# Mutating a nanobody against the transcriptional regulator TrmB

The target was the sugar-specific transcriptional regulator TrmB from Halobacteria.

Target sequence, possibly a single domain of the protein: MSLSTTQPTATATDAARDVPATLQSPRTKLVYLYLAQGEASVDALQADLDISKITLYPILQTLAGHGLVERADGETFRCC

Starting nanobody, numbered sequentially rather than by an antibody scheme: EVQLVESGGGLVQAGGSLRLSCVASGISSNINHMAWYRQPPGNERDWVATIIGGRINYADSVKGRFTVSRDNAKNTLYLQMNSLEPEDTATYYCWDIRNDIWGQGTLVTVSS

The two are predicted to dock like this:
Amino acid sequence: MSLSTTQPTATATDAARDVPATLQSPRTKLVYLYLAQGEASVDALQADLDISKITLYPILQTLAGHGLVERADGETFRCC
Amino acid sequence: EVQLVESGGGLVQAGGSLRLSCVASGISSNINHMAWYRQPPGNERDWVATIIGGRINYADSVKGRFTVSRDNAKNTLYLQMNSLEPEDTATYYCWDIRNDIWGQGTLVTVSS
Repeated sequence: MSLSTTQPTATATDAARDVPATLQSPRTKLVYLYLAQGEASVDALQADLDISKITLYPILQTLAGHGLVERADGETFRCC
Repeated sequence: EVQLVESGGGLVQAGGSLRLSCVASGISSNINHMAWYRQPPGNERDWVATIIGGRINYADSVKGRFTVSRDNAKNTLYLQMNSLEPEDTATYYCWDIRNDIWGQGTLVTVSS
């Protein structure tokens, strides 16, 4: 969370399903929105979104660091 | 370069229906991961629906009234809007999520 007076609220961005404004990467938004619809494995994310695992793992770590997703079981992730 | 053009907006009576179109064009353009948003007059842009990886989701305010579909041969995303209410009055935008490209919008006005 930014400490500045410019910090957006959750609703200020009008992002789908309240995507936080701090998620600026299109691929990060895409992964988040996909998981908001239901949990998925890394293999499913790669296949359905056409994003390589090398790119997916940092994205998932970023989302987890924001508290937006968590590892469920094995290589499966879900929204918190 | 990907471009999106919405069309199909207009004036309609409450209870009526409209179908919006969003045509994607440009090299390597596709409609695989798309969303519909709307901006009511004087208000912020609101989420309407998404289609991502074959999964379709709707905002609660439009569930059961709006349906997203696509025609891959025409590279076109559709939003079928039924049982329209005055609160649905807005400029409707499509969003190509992967490319982060927005269309210009199409105005829908629902009169009571």

All structures and changes in binding described here were predicted by computer, and none was measured.

## 1. Ile56 to Leu

Mutating the nanobody's Ile56 to Leu gave a variant that scored about level with the starting design. In CDR2, the isoleucine had only grazed the target's Gln37, and the leucine made no consistent contact at all, so there was probably little to gain or lose. The starting design remained the template, the best design so far and the base for the next mutation.

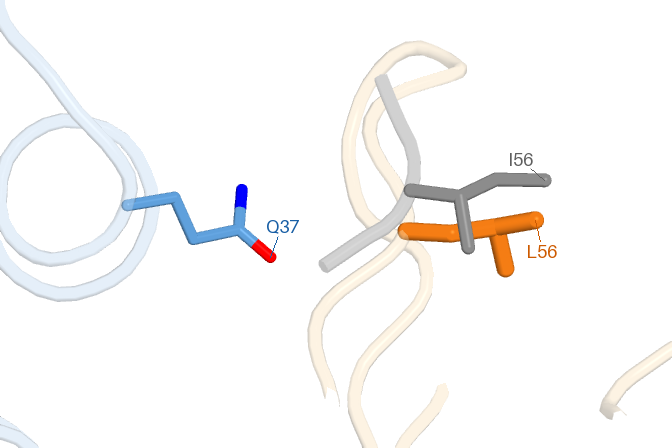
Ile56 to Leu near the target's Gln37, with the old side chain in gray, the new one in orange and the target residue in blue. Here and below, any dashes link polar atoms that lie close in one sampled model; the discussion ignores those that don't recur across predictions.

## 2. Ile97 to Val

Changing Ile97 to Val in CDR3 left predicted binding essentially unchanged. The binder shifted, but valine rested against the target's Leu30 and Leu33 as isoleucine had. Both side chains are branched and hydrophobic, and this helical patch apparently tolerated the loss of one carbon. The template kept Ile97.

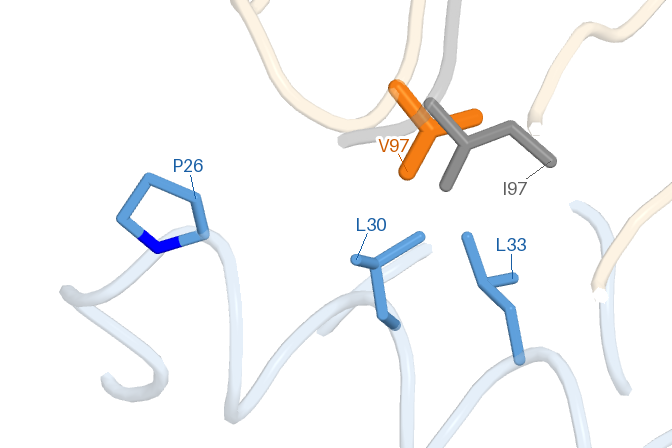
Ile97 to Val, with the target's Pro26, Leu30 and Leu33.

## 3. Gly53 to Ala

The Gly53 to Ala variant was predicted to bind more tightly than the template. This CDR2 glycine had only brushed the target's Tyr34 and Asp48, whereas alanine settled against Asp48. As the pose adjusted, the binder's Arg55 left the target's Tyr34 and formed a hydrogen bond to the backbone of Gln37, while the binder's His33 lost contact with the target's Leu49.

Adding a side chain may have filled a small gap or steadied the loop, since glycine leaves a backbone unusually flexible. This variant became the template.

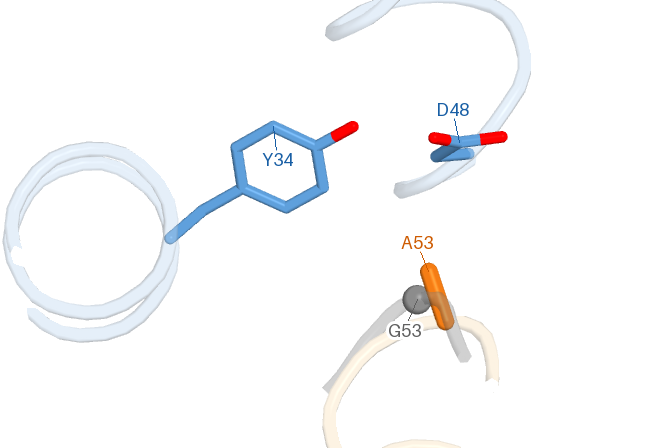
Gly53 to Ala, with the target's Tyr34 and Asp48.

## 4. Ile97 to Tyr

With Ile97 mutated to Tyr, the variant scored far below the new template. Isoleucine had lain against the target's Leu30 and Leu33, but the tyrosine variant could not be placed reliably on the target, leaving no new contacts to interpret. A rigid aromatic ring may have been too large for a space that suited isoleucine and valine. The mutation was dropped.

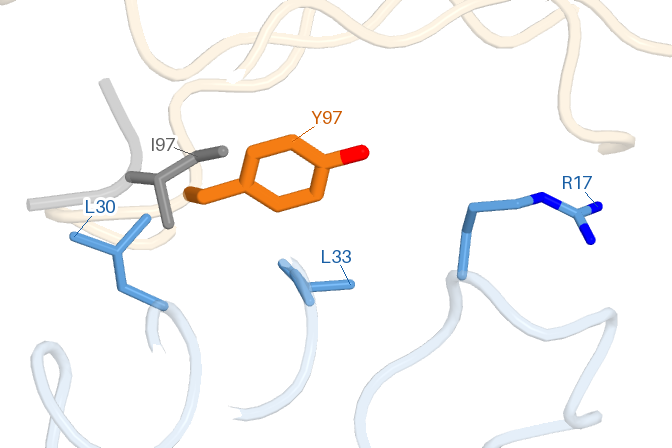
Ile97 to Tyr, with the target's Arg17, Leu30 and Leu33.

## 5. Asp100 to Trp

Mutating Asp100 to Trp in CDR3 was predicted to make the nanobody bind much more weakly. The aspartate had touched the target's Pro26 and formed a salt bridge with its Lys29. With tryptophan, no trustworthy arrangement of the complex emerged. The mutation removed a charge and added a large ring at once, so the loss could not be assigned to the salt bridge alone. Asp100 stayed.

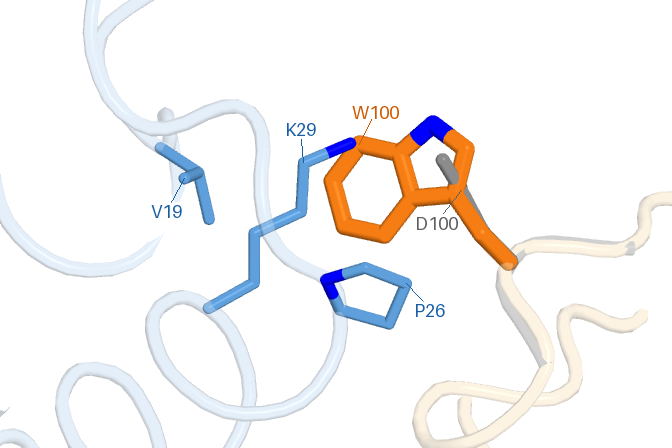
Asp100 to Trp, with the variant laid onto the earlier design's pose beside the target's Val19, Pro26 and Lys29.

## 6. Ala53 to His

Ala53 to His scored about the same as the template. Histidine leaned on the target's Asp48, as alanine had. Elsewhere, the binder's His33 gained a hydrogen bond to the backbone of Asp48 and a contact with the target's Leu49, and the binder's Ile52 reached the target's Leu30. Against this, the binder lost the hydrogen bond from its Arg55 to the Gln37 backbone and the salt bridge from its Asp100 to Lys29.

These changes may have offset one another. Position 53 seemed to have room for a larger side chain without profiting from it, and alanine was retained.

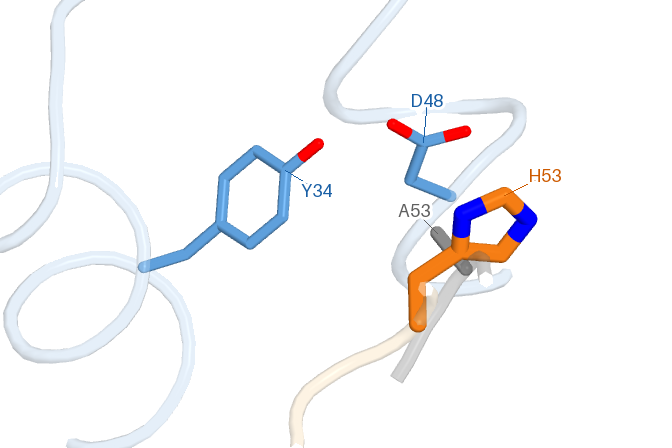
Ala53 to His, with the target's Tyr34 and Asp48.

## 7. His33 to Met

The CDR1 mutation His33 to Met scored below the template. Histidine had contacted the target's Leu30, and methionine reached both Leu30 and Leu49. The pose moved, with the binder's Arg55 gaining contact with the target's Tyr34 but losing its hydrogen bond to the Gln37 backbone.

Extra hydrophobic contact therefore did not ensure a better prediction. Histidine's compact, polar ring may have fitted better than a flexible chain, although the contacts did not establish why. The template kept His33.

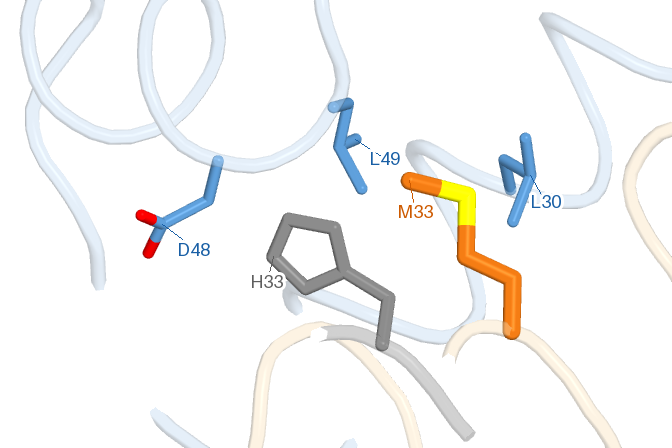
His33 to Met, with the target's Leu30, Asp48 and Leu49.

## 8. Ile97 to Phe

Changing Ile97 to Phe put the variant far below the template. Phenylalanine still met the target's Leu30 and Leu33, but the binder shifted and other contacts gave way. Its Trp95 came off Leu33, its Arg98 came off Leu30, and its Arg55 lost the hydrogen bond to the target's Gln37 backbone.

The ring seems to have kept its own contacts at its neighbors' expense. Because phenylalanine lacks tyrosine's hydroxyl, size and shape were a likelier problem than polarity for both. The variant was set aside.

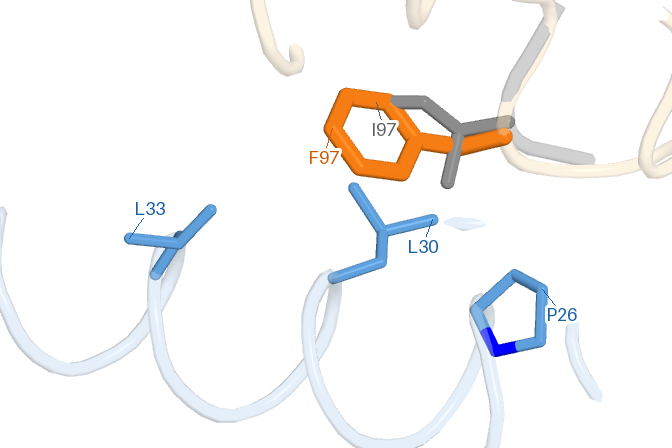
Ile97 to Phe, with the old binder laid onto the new pose beside the target's Pro26, Leu30 and Leu33.

## 9. Arg98 to Val

The Arg98 to Val variant was predicted to bind far more weakly. This CDR3 arginine had done two jobs, lying against the target's Leu30 and hydrogen bonding to the backbone of its Leu49. Valine only skimmed the target's Pro26 and Leu30, and in the altered pose the binder's Asp100 lost its salt bridge to Lys29. A short, nonpolar side chain probably could replace neither arginine's reach nor its hydrogen-bonding tip. Arg98 was kept.

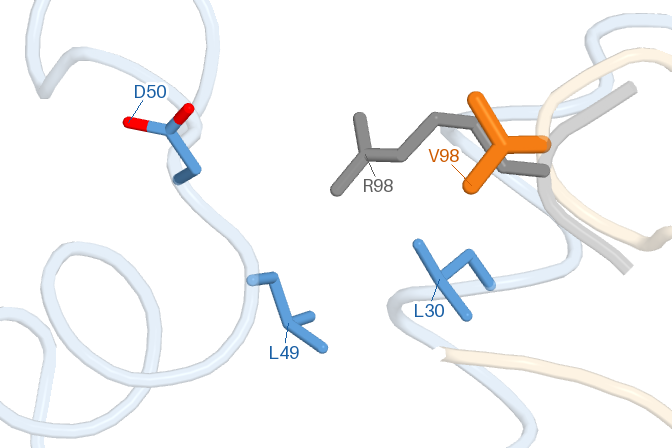
Arg98 to Val, with the target's Leu30, Leu49 and Asp50.

## 10. Ile52 to Tyr

Ile52 to Tyr, in CDR2, scored far below the template. The isoleucine had nestled against the target's Leu33 and Tyr34, while the variant's position on the target was too uncertain to read contacts from. A plausible inference is that the broad, rigid ring could not fit where a branched aliphatic side chain had met the helix. The template was unchanged.

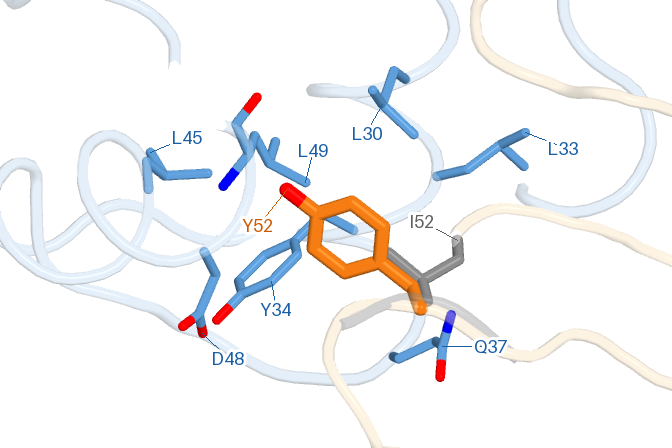
Ile52 to Tyr, with the variant laid onto the earlier design's pose among the target's Leu30, Leu33, Tyr34, Gln37, Leu45, Asp48 and Leu49.

## 11. Arg55 to Lys

Mutating Arg55 to Lys made no appreciable difference to predicted binding. The CDR2 arginine had rested on the target's Gln37 and hydrogen bonded to its backbone. In a shifted pose, lysine kept the contact without the hydrogen bond. That bond was apparently dispensable, at least with another long, positively charged side chain in place. Arg55 remained in the template.

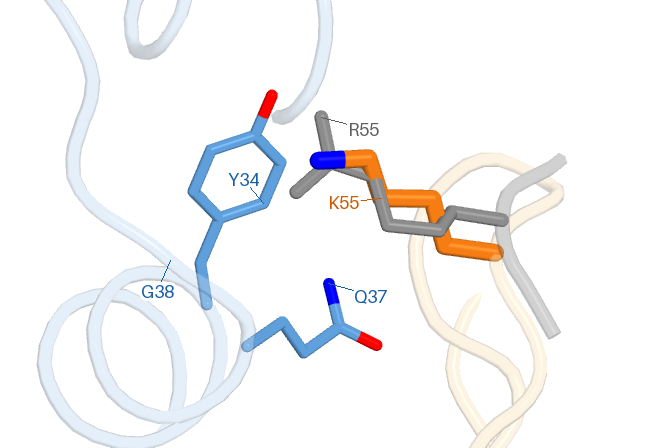
Arg55 to Lys, with the target's Tyr34, Gln37 and Gly38.

## 12. Arg98 to Tyr

The variant carrying Arg98 to Tyr scored below the template. Tyrosine preserved the contact with the target's Leu30 but not the hydrogen bond to its Leu49 backbone, and a new contact between the binder's Ile52 and Leu30 did not make up the difference.

The drop was smaller than with valine, which had lost the hydrogen bond and most of the packing. Together, the two variants suggested that both of arginine's roles mattered, and it stayed in place.

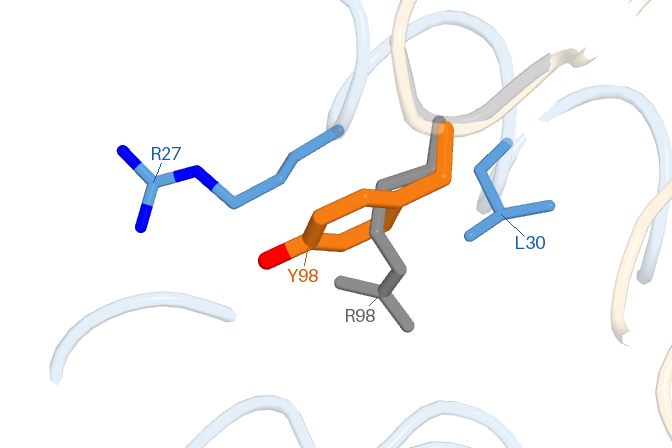
Arg98 to Tyr, with the old binder laid onto the new pose beside the target's Arg27 and Leu30.

## 13. Ile52 to Met

With Ile52 changed to Met, the nanobody was predicted to bind more weakly. Methionine retained the contacts with the target's Leu33 and Tyr34 and added Leu30, but the binder moved and its Arg55 lost the hydrogen bond to the Gln37 backbone.

The Lys55 variant had lost that bond without penalty, so it was an unlikely explanation. Isoleucine's branched, less flexible shape may simply have matched the helix better. The mutation was not carried forward.

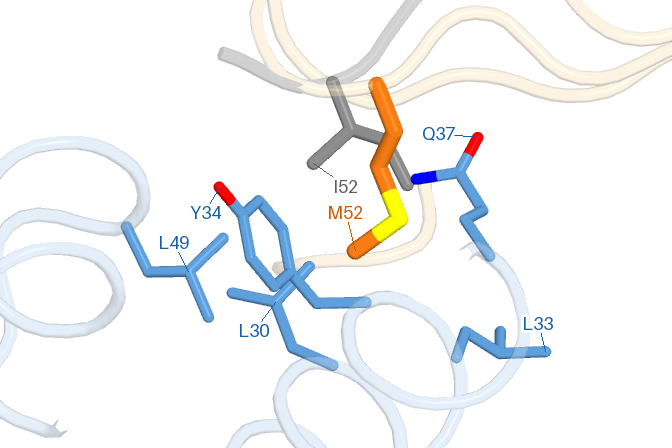
Ile52 to Met, with the target's Leu30, Leu33, Tyr34, Gln37 and Leu49.

## 14. Ile97 to Trp

Ile97 to Trp scored far below the template. Where isoleucine had sat against the target's Leu30 and Leu33, tryptophan left the complex without a dependable predicted arrangement. This agreed with the tyrosine and phenylalanine variants and strengthened the inference that the site had little room for an aromatic ring. Ile97 was retained.

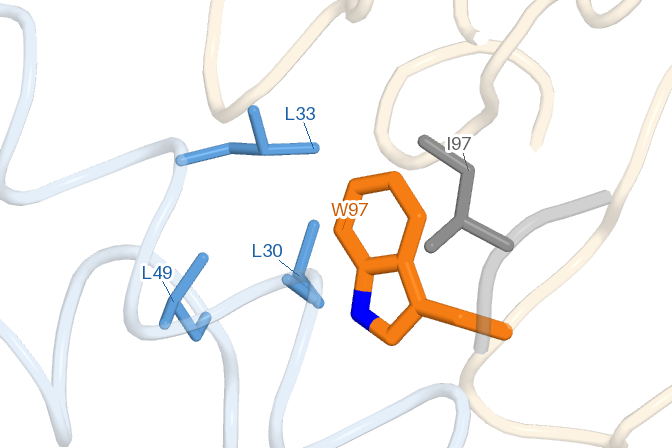
Ile97 to Trp, with the target's Leu30, Leu33 and Leu49.

## 15. Ile52 to Pro

Much weaker binding was predicted for Ile52 to Pro. The nanobody adopted a different pose, in which residue 52 left the target's Leu33 and Tyr34 for its Tyr32, Leu68 and Cys80. Proline restricts the backbone and has no amide hydrogen to donate, so it may have disturbed the CDR2 shape that fitted the original site. Given the poor outcome, the new contacts were little evidence of a useful second site, and the variant was discarded.

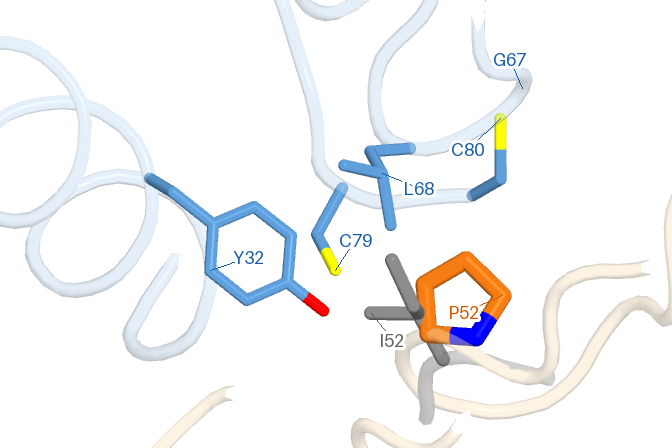
Ile52 to Pro, with the old binder laid onto the new pose beside the target's Tyr32, Gly67, Leu68, Cys79 and Cys80.

## 16. Thr50 to Asn

Mutating Thr50 to Asn in CDR2 gave a variant that scored above the template. Threonine had made no lasting contact, and asparagine came only lightly against the target's Ala16 and Leu33. The larger changes lay elsewhere as the pose shifted. The binder's framework residue Tyr37 gained packing and a hydrogen bond with the target's Asp18, and its Ile52 reached the target's Leu30. Meanwhile, the binder gave up its Arg55 hydrogen bond to the Gln37 backbone, its Trp95 contact with Leu33 and its Asp100 salt bridge to Lys29.

The benefit was probably indirect, arising from a better seating of the framework against the target's loop around Asp18. This variant, carrying both Asn50 and Ala53, became the template.

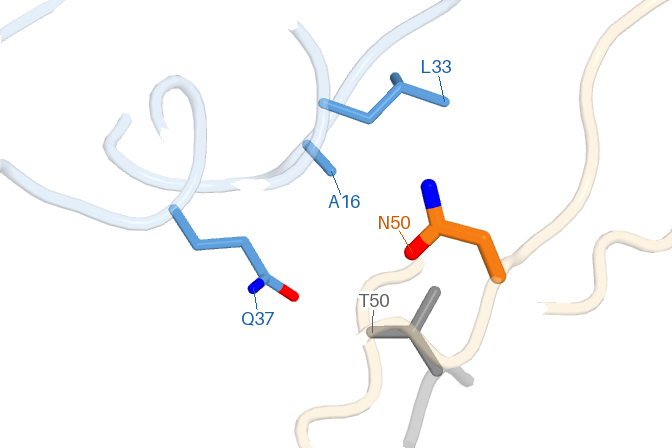
Thr50 to Asn, with the target's Ala16, Leu33 and Gln37.

## 17. Ile97 to Tyr

Made in the Asn50 background, Ile97 to Tyr scored far below the template. This time the complex could be interpreted, and tyrosine contacted the target's Leu30 and Leu33 as isoleucine had. The binder was displaced, however: its Tyr37 no longer lay against the target's Asp18, its Trp95 left the target's Val19, and its Ile52 backbone lost a hydrogen bond to the target's Gln37. As with phenylalanine, accommodating the ring appeared to cost contacts across the interface. The template kept isoleucine.

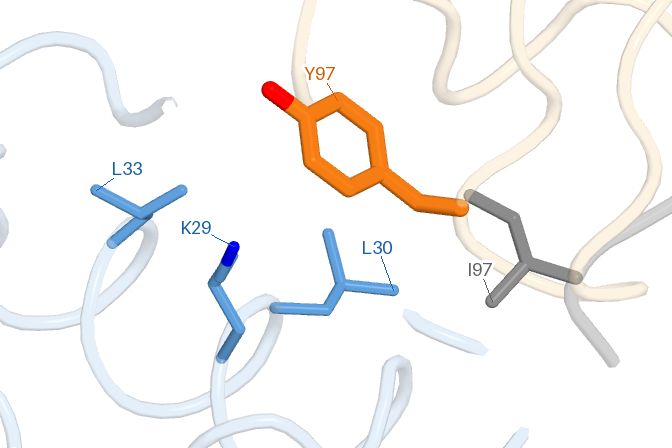
Ile97 to Tyr, with the target's Lys29, Leu30 and Leu33.

## 18. His33 to Met

His33 to Met, repeated on the Asn50 template, was again predicted to bind more weakly. Methionine once more added the target's Leu49 to histidine's contact with Leu30. The binder's Ile52 lost its own contact with Leu30, and the binder's Asp60 came close to the target's Asp14, where the like charges could repel.

Those changes may have contributed, but methionine had also fared poorly without them. A preference for histidine's shape or polarity would fit both results. His33 stayed.

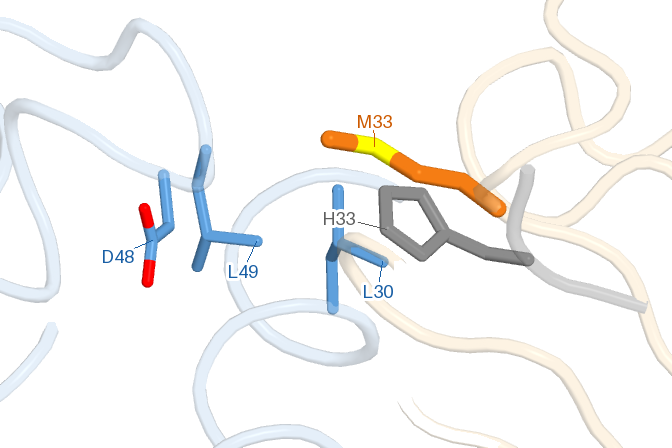
His33 to Met, with the target's Leu30, Asp48 and Leu49.

## 19. Asn57 to Tyr

The Asn57 to Tyr variant scored far below the template. In CDR2, asparagine had touched the target's Ala16 and Gln37 and hydrogen bonded to the latter, whereas tyrosine kept only the packing against Gln37. The pose shifted, and the binder's Ile52 lost both its backbone hydrogen bond to Gln37 and its contact with the target's Leu30.

The binder did gain a hydrogen bond from Arg55 to the target's Tyr34, and it recovered its Trp95 contact with Leu33 and its Asp100 salt bridge to Lys29. That these did not compensate suggested that the hydrogen bonds from Asn57 and Ile52 to Gln37 were especially valuable. The mutation was not kept.

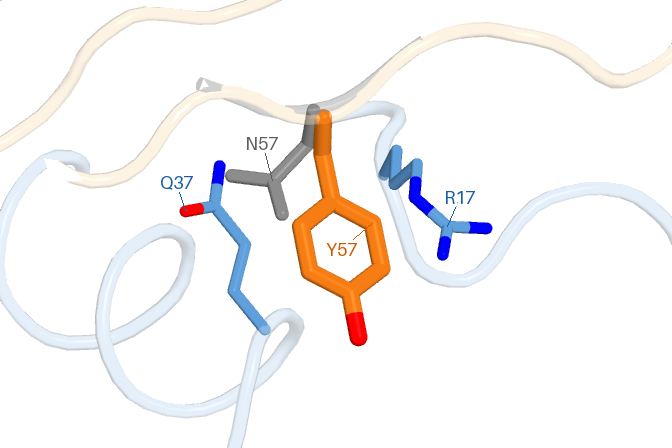
Asn57 to Tyr, with the old binder laid onto the new pose beside the target's Arg17 and Gln37.

## The final design

The best design was variant 16, which combined Gly53 to Ala with Thr50 to Asn. It scored far above the starting nanobody, and its interface was predicted with confidence.

Final sequence: EVQLVESGGGLVQAGGSLRLSCVASGISSNINHMAWYRQPPGNERDWVANIIAGRINYADSVKGRFTVSRDNAKNTLYLQMNSLEPEDTATYYCWDIRNDIWGQGTLVTVSS

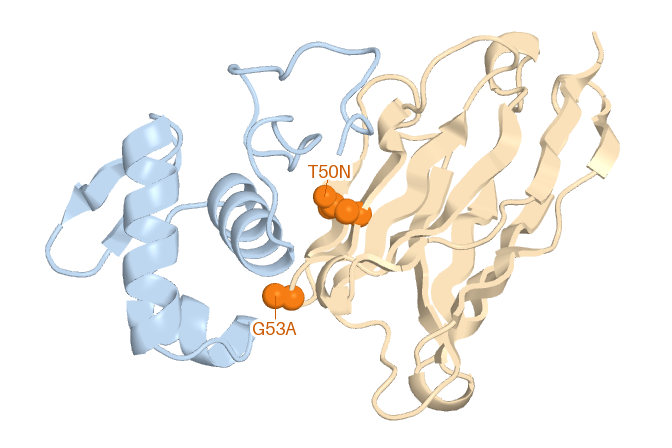
The whole final complex, with the target in pale blue, the binder in pale orange and the side chains introduced by Thr50 to Asn and Gly53 to Ala as orange spheres.

## What this target wants from a binder

The predictions favored compact, branched hydrophobic side chains against the target helix bearing Leu30, Leu33 and Tyr34. At binder position 97, isoleucine and valine served about equally, while every aromatic replacement scored far lower. At position 52, isoleucine was preferred to methionine and strongly preferred to tyrosine or proline. Histidine was favored over methionine at position 33, beside the target's Leu30.

Around this core, the predictions favored polar side chains of suitable length. The binder's Arg98 lay against the target's Leu30 and reached its Leu49 backbone, while the binder's small Asn57 and the backbone of Ile52 hydrogen bonded to the target's Gln37. Aspartate was much preferred to tryptophan at binder position 100, beside the target's Pro26, although its salt bridge was absent from the final design. Position 55 accepted arginine or lysine, and position 56 isoleucine or leucine.

The predicted gains came from modest changes where the binder had made little contact. Alanine at position 53 met the target's Asp48, and histidine did about as well. Asparagine at position 50 accompanied a pose in which the binder's Tyr37, Trp47 and Trp95 lined the target loop from Ala16 to Val19, though those aromatic residues were never mutated to test their contributions.

The predictions argued against aromatic rings at binder positions 52, 57, 97 and 100, against proline at 52, and against giving up the hydrogen-bonding side chains at 57 and 98. They rewarded the fit of the whole interface more than extra contacts at any one residue.